User: The target is a DUF1659 domain-containing protein from Bacillaceae.

Target sequence: MAQALWNEASLKLAFLNGMKENGDPNLVIKTFRNLNETATPEQIYAAAQGLASLVTYSLYSVERNDISEIVEVEA

Starting minibinder: SKRRIIELFVELELLIAGGRGPSAEFIRKLMAIIVNIFPPGDFLDNLIEFGRDDVGVEESPEYRDLVRRVREAIDEVENQ

Predicted complex (target, then binder):
């Protein structure tokens, strides 16, 4: 039987730094490593909004990136 | 609890939207959220990197207060 073993998570904030000449957004990415496994979307969103209030750029997106190892568990 | 987290979120949004909230109160509420989702030492490293030059944050008194509060939280953990 296979199971996922959570190893780590990070929080990725993308900030809008204007538009490129072709109209695509120009993004600045800030990554906060070692996010706790138990962090909820509500906590993450509140933290991201608070952090965004400290910068001149608008918050474009918030992502949680988790890494899990897939392991076989013997019966 | 989920209800407590929602209350903190509403308070933070009101302070941001109101523009009149005290900076210290804003930082305390933000810090209360952050300490639940990052270890303080890792968050301090993340915050210092966040404040480097490409998002225009280093001159913000709110940013400086946040860094100070994170350092205090680390000191509290290390001195228990």
């Amino acid at each position: 039987m296979a199971q996922a073993l959570w190893n780590e998570a990070s929080l990725k904030l993308a900030f809008l730094n204007g538009m490129k000449e072709n109209g695509d957004p120009n993004l600045v990415i800030k990554t906060f490593r070692n996010l706790n496994e138990t962090a909820t979307p509500e906590q993450i969103y509140a933290a991201a909004q608070g952090l965004a209030s400290l910068v001149t750029y608008s918050l474009y997106s918030v992502e949680r990136n988790d890494i899990s190892e897939i392991v076989e568990v013997e019966a | 609890s989920k209800r407590r987290i929602i209350e903190l979120f509403v308070e933070l949004e009101l302070l941001i939207a109101g523009g009149r909230g005290p900076s210290a109160e804003f930082i305390r509420k933000l810090m209360a959220i952050i300490v639940n989702i990052f270890p303080p030492g890792d968050f301090l490293d993340n915050l210092i990197e966040f404040g480097r030059d490409d998002v225009g944050v280093e001159e913000s008194p709110e940013y400086r207060d946040l860094v100070r509060r994170v350092r205090e939280a680390i000191d509290e953990v290390e001195n228990q």

All structures and binding effects here come from computation, not measurement. What does mutating binder phenylalanine 43 to tyrosine do?

Model: It is predicted to be highly deleterious. Phe43 rests against target Phe32, whereas the mutant has no reliable modelled pose. The added hydroxyl may be unwelcome in a nonpolar contact. The start remains the running best.

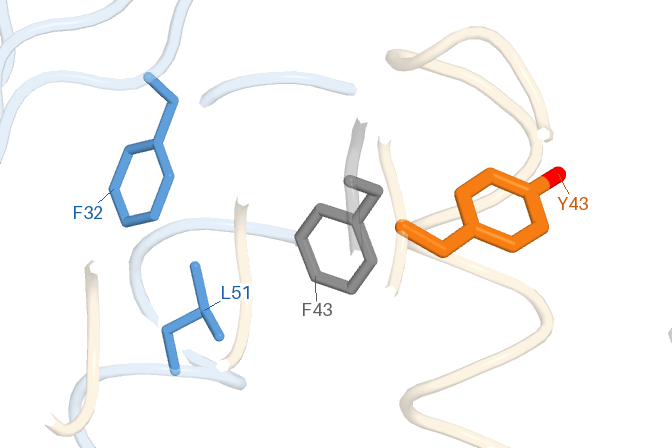
Phenylalanine 43 to tyrosine, with the old side chain gray, the new one orange, and target Phe32 and Leu51 blue. These views use one predicted model apiece and draw its polar contacts as dashes; only those that persist from model to model count as bonds in the text.

User: And phenylalanine 26 to methionine with phenylalanine 43 to arginine?

Model: Computed binding goes down sharply. The original rings meet target Gly50 and Phe32, respectively, and the mutant cannot be placed with confidence. Polarity at 43 is again a suspect, though the mutations are not separated.

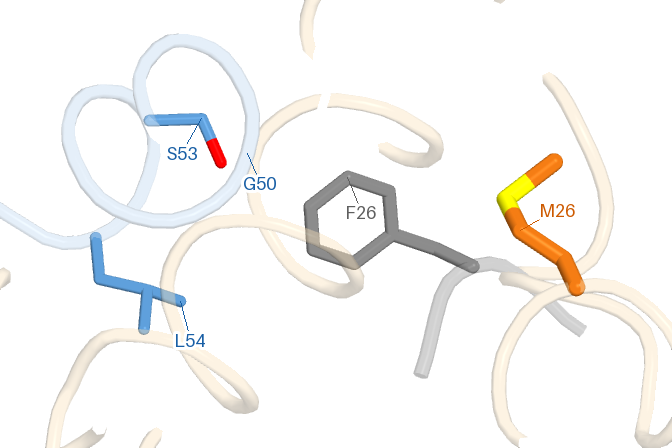
Phenylalanine 26 to methionine near target Gly50, Ser53 and Leu54, with the mutant overlaid on the earlier pose.

User: What about isoleucine 34 to valine with glutamate 49 to leucine?

Model: This mutant comes out far behind in the prediction. Ile34 only grazes target Ala47, and Glu49 has a backbone hydrogen bond with target Lys30. No dependable pose emerges, and those modest contacts do not explain the drop.

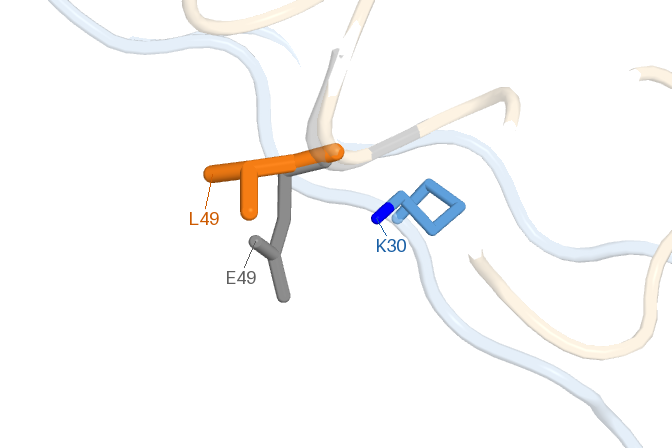
Glutamate 49 to leucine beside target Lys30.

User: Isoleucine 37 to threonine with aspartate 54 to tryptophan?

Model: The pair is predicted to be neutral. Thr37 keeps the backbone hydrogen bond to target Asn36 but loses the packing against Leu35, Ala39 and Gln43. Trp54 trades a salt bridge to target Lys30 for a patch including Phe15, Val28 and Tyr57. Loss and gain may cancel.

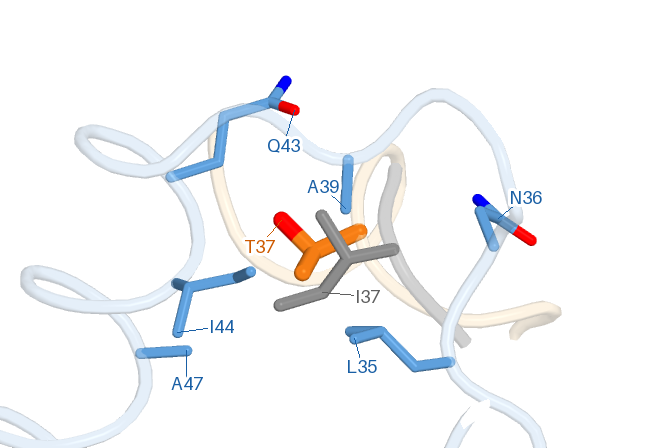
Isoleucine 37 to threonine among target Leu35, Asn36, Ala39 and Gln43.

User: How does leucine 30 to serine fare?

Model: It is computed to be strongly favorable and becomes the running best. In helix 2, Leu30 presses on target Ala47 and Gly50, while serine only brushes that target helix. Binder Glu13 and Phe50 now reach target Leu54, and binder Phe9 leaves target Tyr45 and Ala46. A smaller residue may let the binder settle into a better fit.

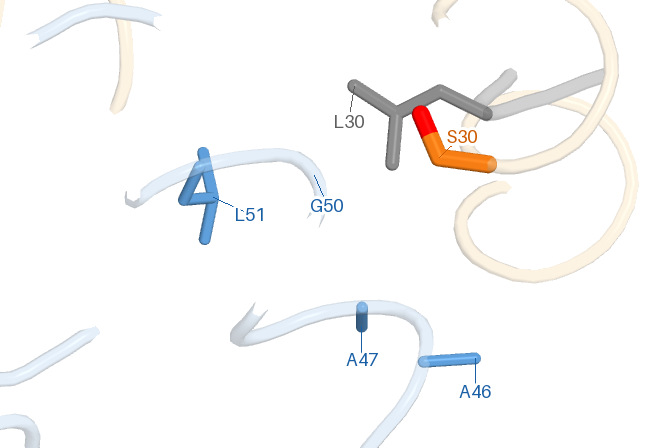
Leucine 30 to serine facing target Ala46, Ala47, Gly50 and Leu51.

User: With Ser30 carried forward, what about isoleucine 27 to leucine?

Model: Computed binding holds level, so Ile27 stays. It has no consistent target contact, and leucine merely skims target Gly50, Ser53 and Leu54.

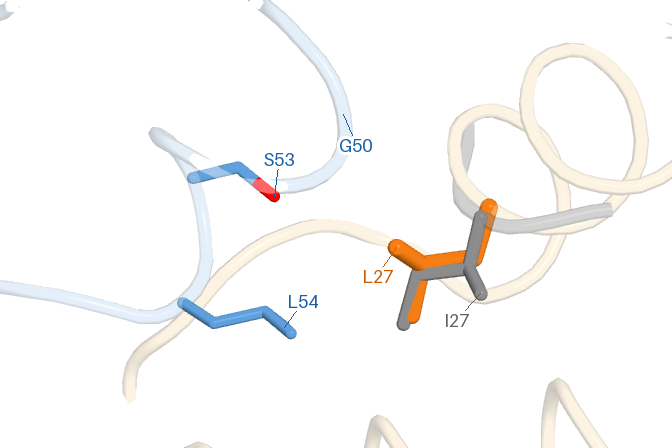
Isoleucine 27 to leucine near target Gly50, Ser53 and Leu54.

User: Valine 55 to methionine?

Model: It is predicted to be tolerated, without gain. Methionine firms up valine's faint contact with target Leu54 and Val55, while target Lys30 switches its salt bridge from binder Asp54 to Glu49.

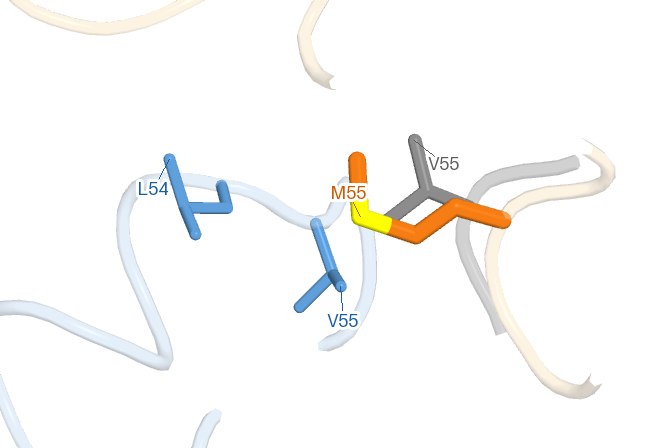
Valine 55 to methionine beside target Leu54 and Val55.

User: What happens with asparagine 46 to aspartate?

Model: Computed binding goes up, making this the running best. Both residues lie against target Phe32 from helix 3, but aspartate adds a salt bridge to target Arg33 and a hydrogen bond to its backbone. The likely benefit is a complementary charge with almost no change in size.

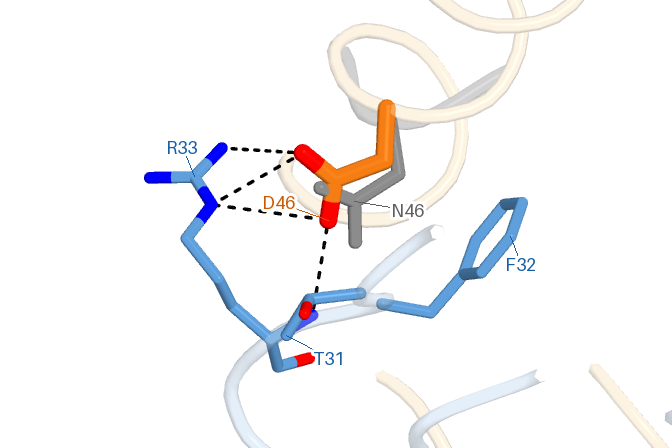
Asparagine 46 to aspartate alongside target Thr31, Phe32 and Arg33.

User: From there, phenylalanine 38 to valine with aspartate 46 to tryptophan?

Model: The combination is predicted to be severely damaging. In the binder's loop, Phe38 touches target Leu11, Phe32, Arg33 and Leu35, of which valine retains only Leu35. Trp46 gives up the bonds to target Arg33 and lies against Lys30, Phe32 and Leu51, possibly displacing binder Phe50, which loses contacts. Either mutation could be responsible.

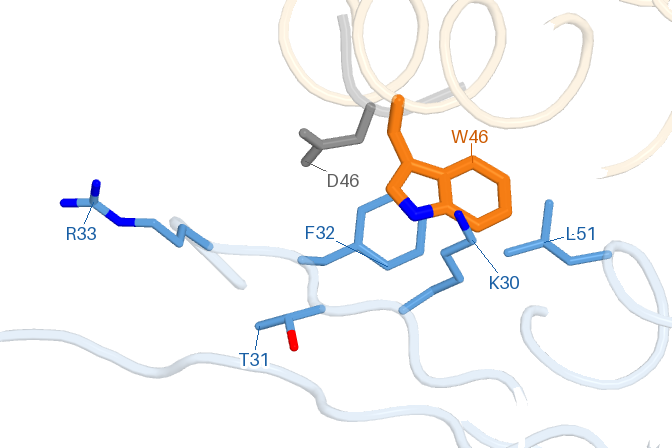
Aspartate 46 to tryptophan near target Lys30, Phe32, Arg33 and Leu51.

User: Isoleucine 37 to leucine?

Model: It comes out even in the prediction and is not kept. Leucine loses target Leu35 but preserves the packing against Ala39 and Gln43 and the backbone bond to Asn36.

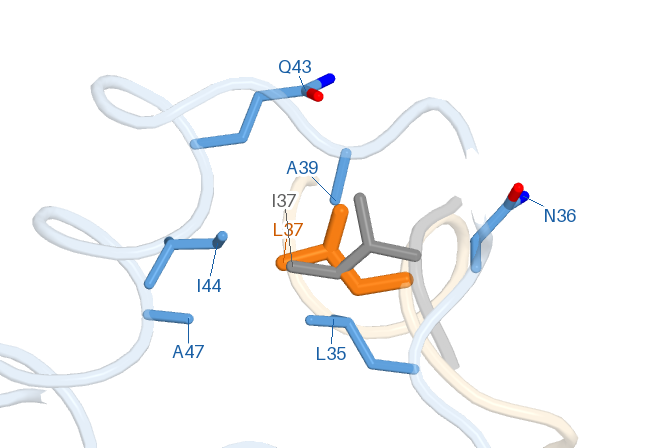
Isoleucine 37 to leucine among target Leu35, Asn36, Ala39 and Gln43.

User: And phenylalanine 26 to asparagine?

Model: This is predicted to be neutral. The ring covers target Gln49, Gly50 and Ser53, while asparagine finds no lasting partner, suggesting that this contact contributes little.

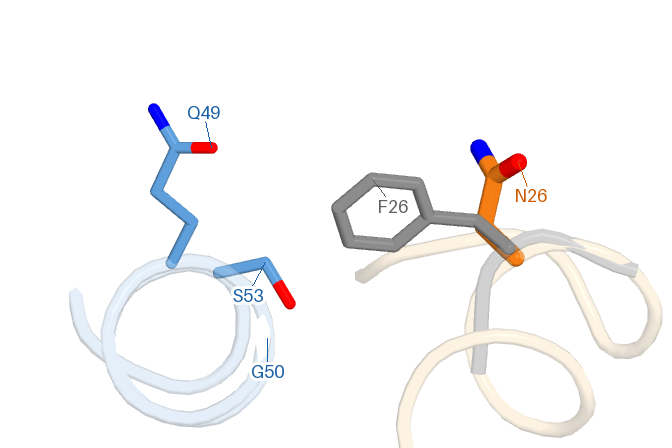
Phenylalanine 26 to asparagine near target Gln49, Gly50 and Ser53.

User: Aspartate 53 to glutamate?

Model: Computed binding is essentially unchanged, and Asp53 stays. The longer side chain turns a marginal contact with target Lys30 into a salt bridge, perhaps offset by the cost of shedding water.

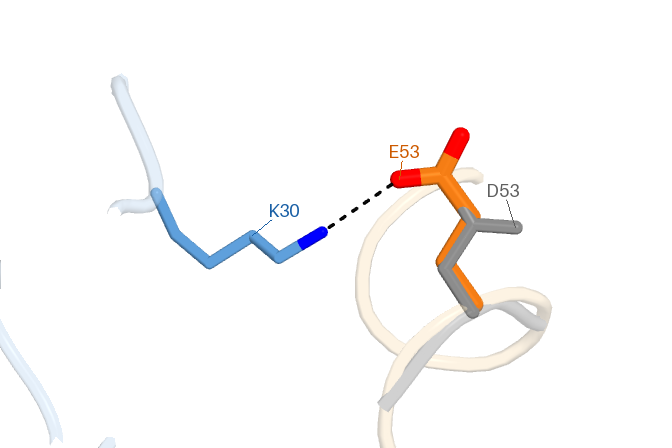
Aspartate 53 to glutamate beside target Lys30.

User: What does leucine 47 to phenylalanine do?

Model: It is predicted to be tolerated, but no better. Leucine sits at the edge of target Phe32, Leu51 and Leu54, and the ring makes fuller contact with the leucines. The contacts do not explain why this brings no gain.

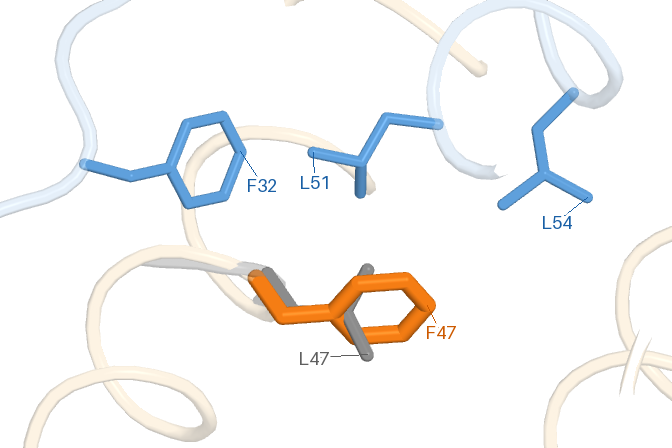
Leucine 47 to phenylalanine facing target Phe32, Leu51 and Leu54.

User: Valine 55 to asparagine?

Model: The mutant comes out level in the prediction. The binder's valine only grazes target Leu54 and Val55, so little seems lost when asparagine makes no stable contact.

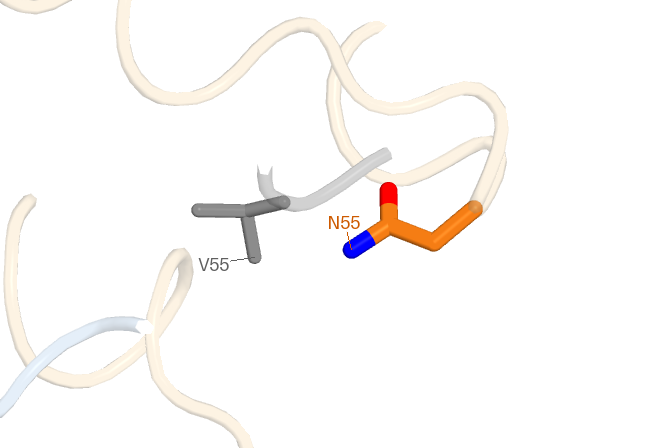
Valine 55 to asparagine, with the old binder overlaid on the new pose and no target residue close enough to draw.

User: How about phenylalanine 50 to leucine with aspartate 54 to methionine?

Model: Together they are predicted to be beneficial, and both enter the running best. Leu50 keeps target Phe15, Lys30, Phe32 and Val55 while releasing Leu51 and Leu54. Met54 gives up the salt bridge to target Lys30 and spreads across Phe15, Val28, Lys30, Val55 and Tyr57. Covering this largely nonpolar patch plausibly helps, but neither mutation can be credited alone.

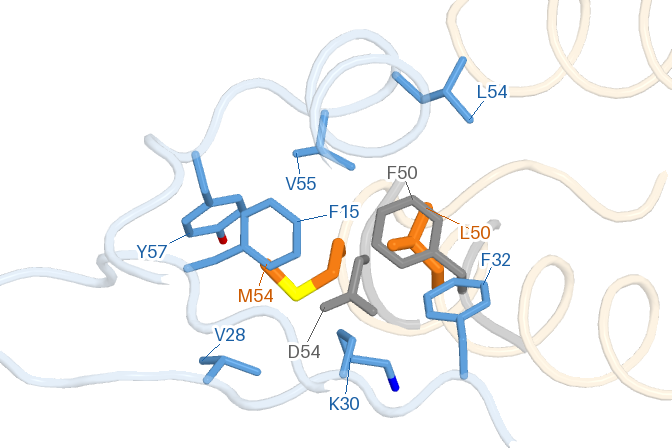
Phenylalanine 50 to leucine and aspartate 54 to methionine against target Phe15, Val28, Lys30, Phe32, Val55 and Tyr57.

User: Phenylalanine 26 to tyrosine with phenylalanine 38 to tyrosine?

Model: This is computed to be very unfavorable. Both rings keep their partners, and Tyr38 adds target Asn34, but binder Leu50 loses target Phe15 and Lys30. Since position 26 accepts asparagine, a poorly accommodated hydroxyl at 38 is the likelier cause, though it is not isolated.

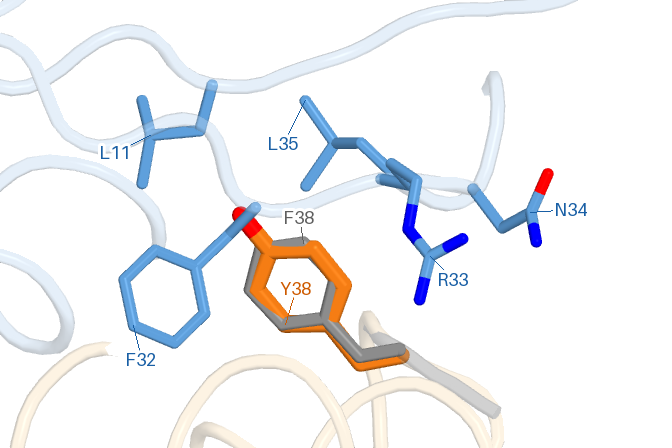
Phenylalanine 38 to tyrosine among target Leu11, Phe32, Arg33, Asn34 and Leu35.

User: Phenylalanine 26 to arginine?

Model: Computed binding stays about the same. Arginine lets go of target Gly50 and Ser53, again suggesting that the ring is dispensable.

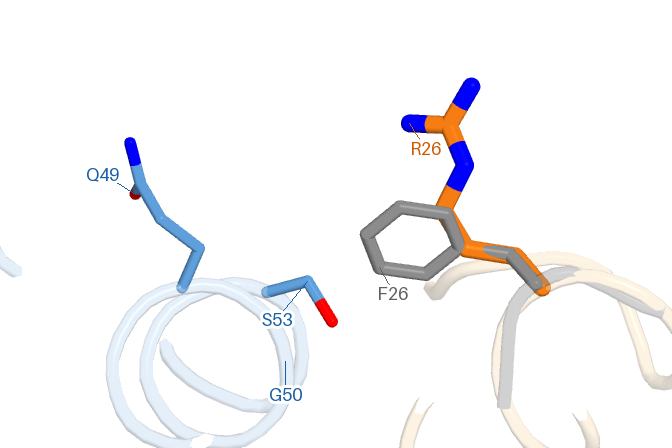
Phenylalanine 26 to arginine near target Gln49, Gly50 and Ser53.

User: What about isoleucine 37 to methionine?

Model: It is predicted to be neutral, leaving the running best as it is. Methionine exchanges target Ala39 for Ile44 and Ala47, while holding Leu35, Gln43 and the backbone bond to Asn36.

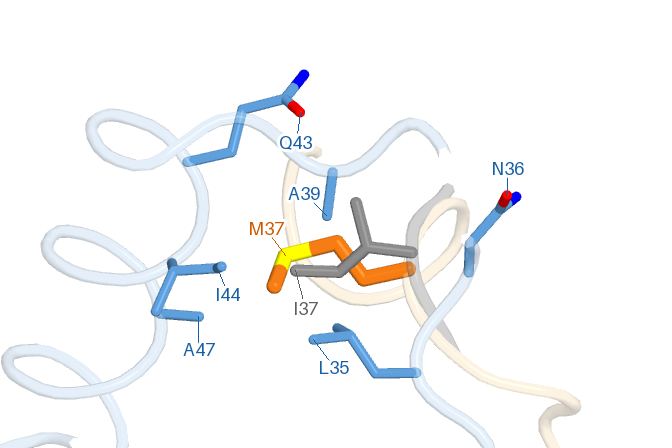
Isoleucine 37 to methionine among target Leu35, Asn36, Gln43, Ile44 and Ala47.

User: And isoleucine 33 to serine?

Model: The mutation is predicted to be tolerated, with no advantage, and is not kept. Either side chain meets target Gln43, so bulk appears unnecessary here.

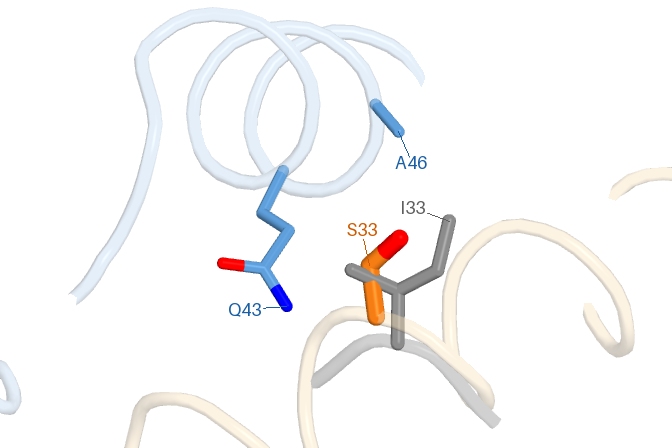
Isoleucine 33 to serine near target Gln43 and Ala46.

User: Which design is best overall?

Model: The one combining leucine 30 to serine, asparagine 46 to aspartate, phenylalanine 50 to leucine and aspartate 54 to methionine. It comes out far ahead of the start in the prediction, with a confidently modelled interface.

Its sequence: SKRRIIELFVELELLIAGGRGPSAEFIRKSMAIIVNIFPPGDFLDDLIELGRDMVGVEESPEYRDLVRRVREAIDEVENQ

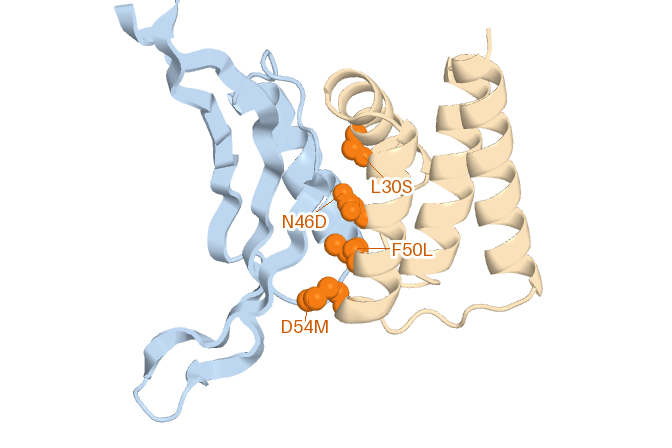
The final complex, with the target pale blue, the binder pale orange and side chains that differ from the start as orange spheres.

User: What does this target want from a binder?

Model: The predictions favor nonpolar packing around target Phe32, supplied by binder Phe38 and Phe43, and an aspartate at binder position 46 to pair with target Arg33. They favor a small residue such as serine at 30, opposite target Gly50, and leucine at 50 together with methionine at 54 over the patch around target Phe15 and Val55. Binder position 37 bonds to target Asn36 through its backbone and accepts isoleucine, leucine or methionine.

Binder positions 26, 33 and 55 tolerate polar residues, and extra contact at 47 or 53 brings no computed gain. The predictions argue against leucine at 30 and tyrosine at 43. Less certainly, because those mutations come in pairs, they also disfavor replacing Phe38, placing arginine at 43 or tryptophan at 46, and combining valine at 34 with leucine at 49.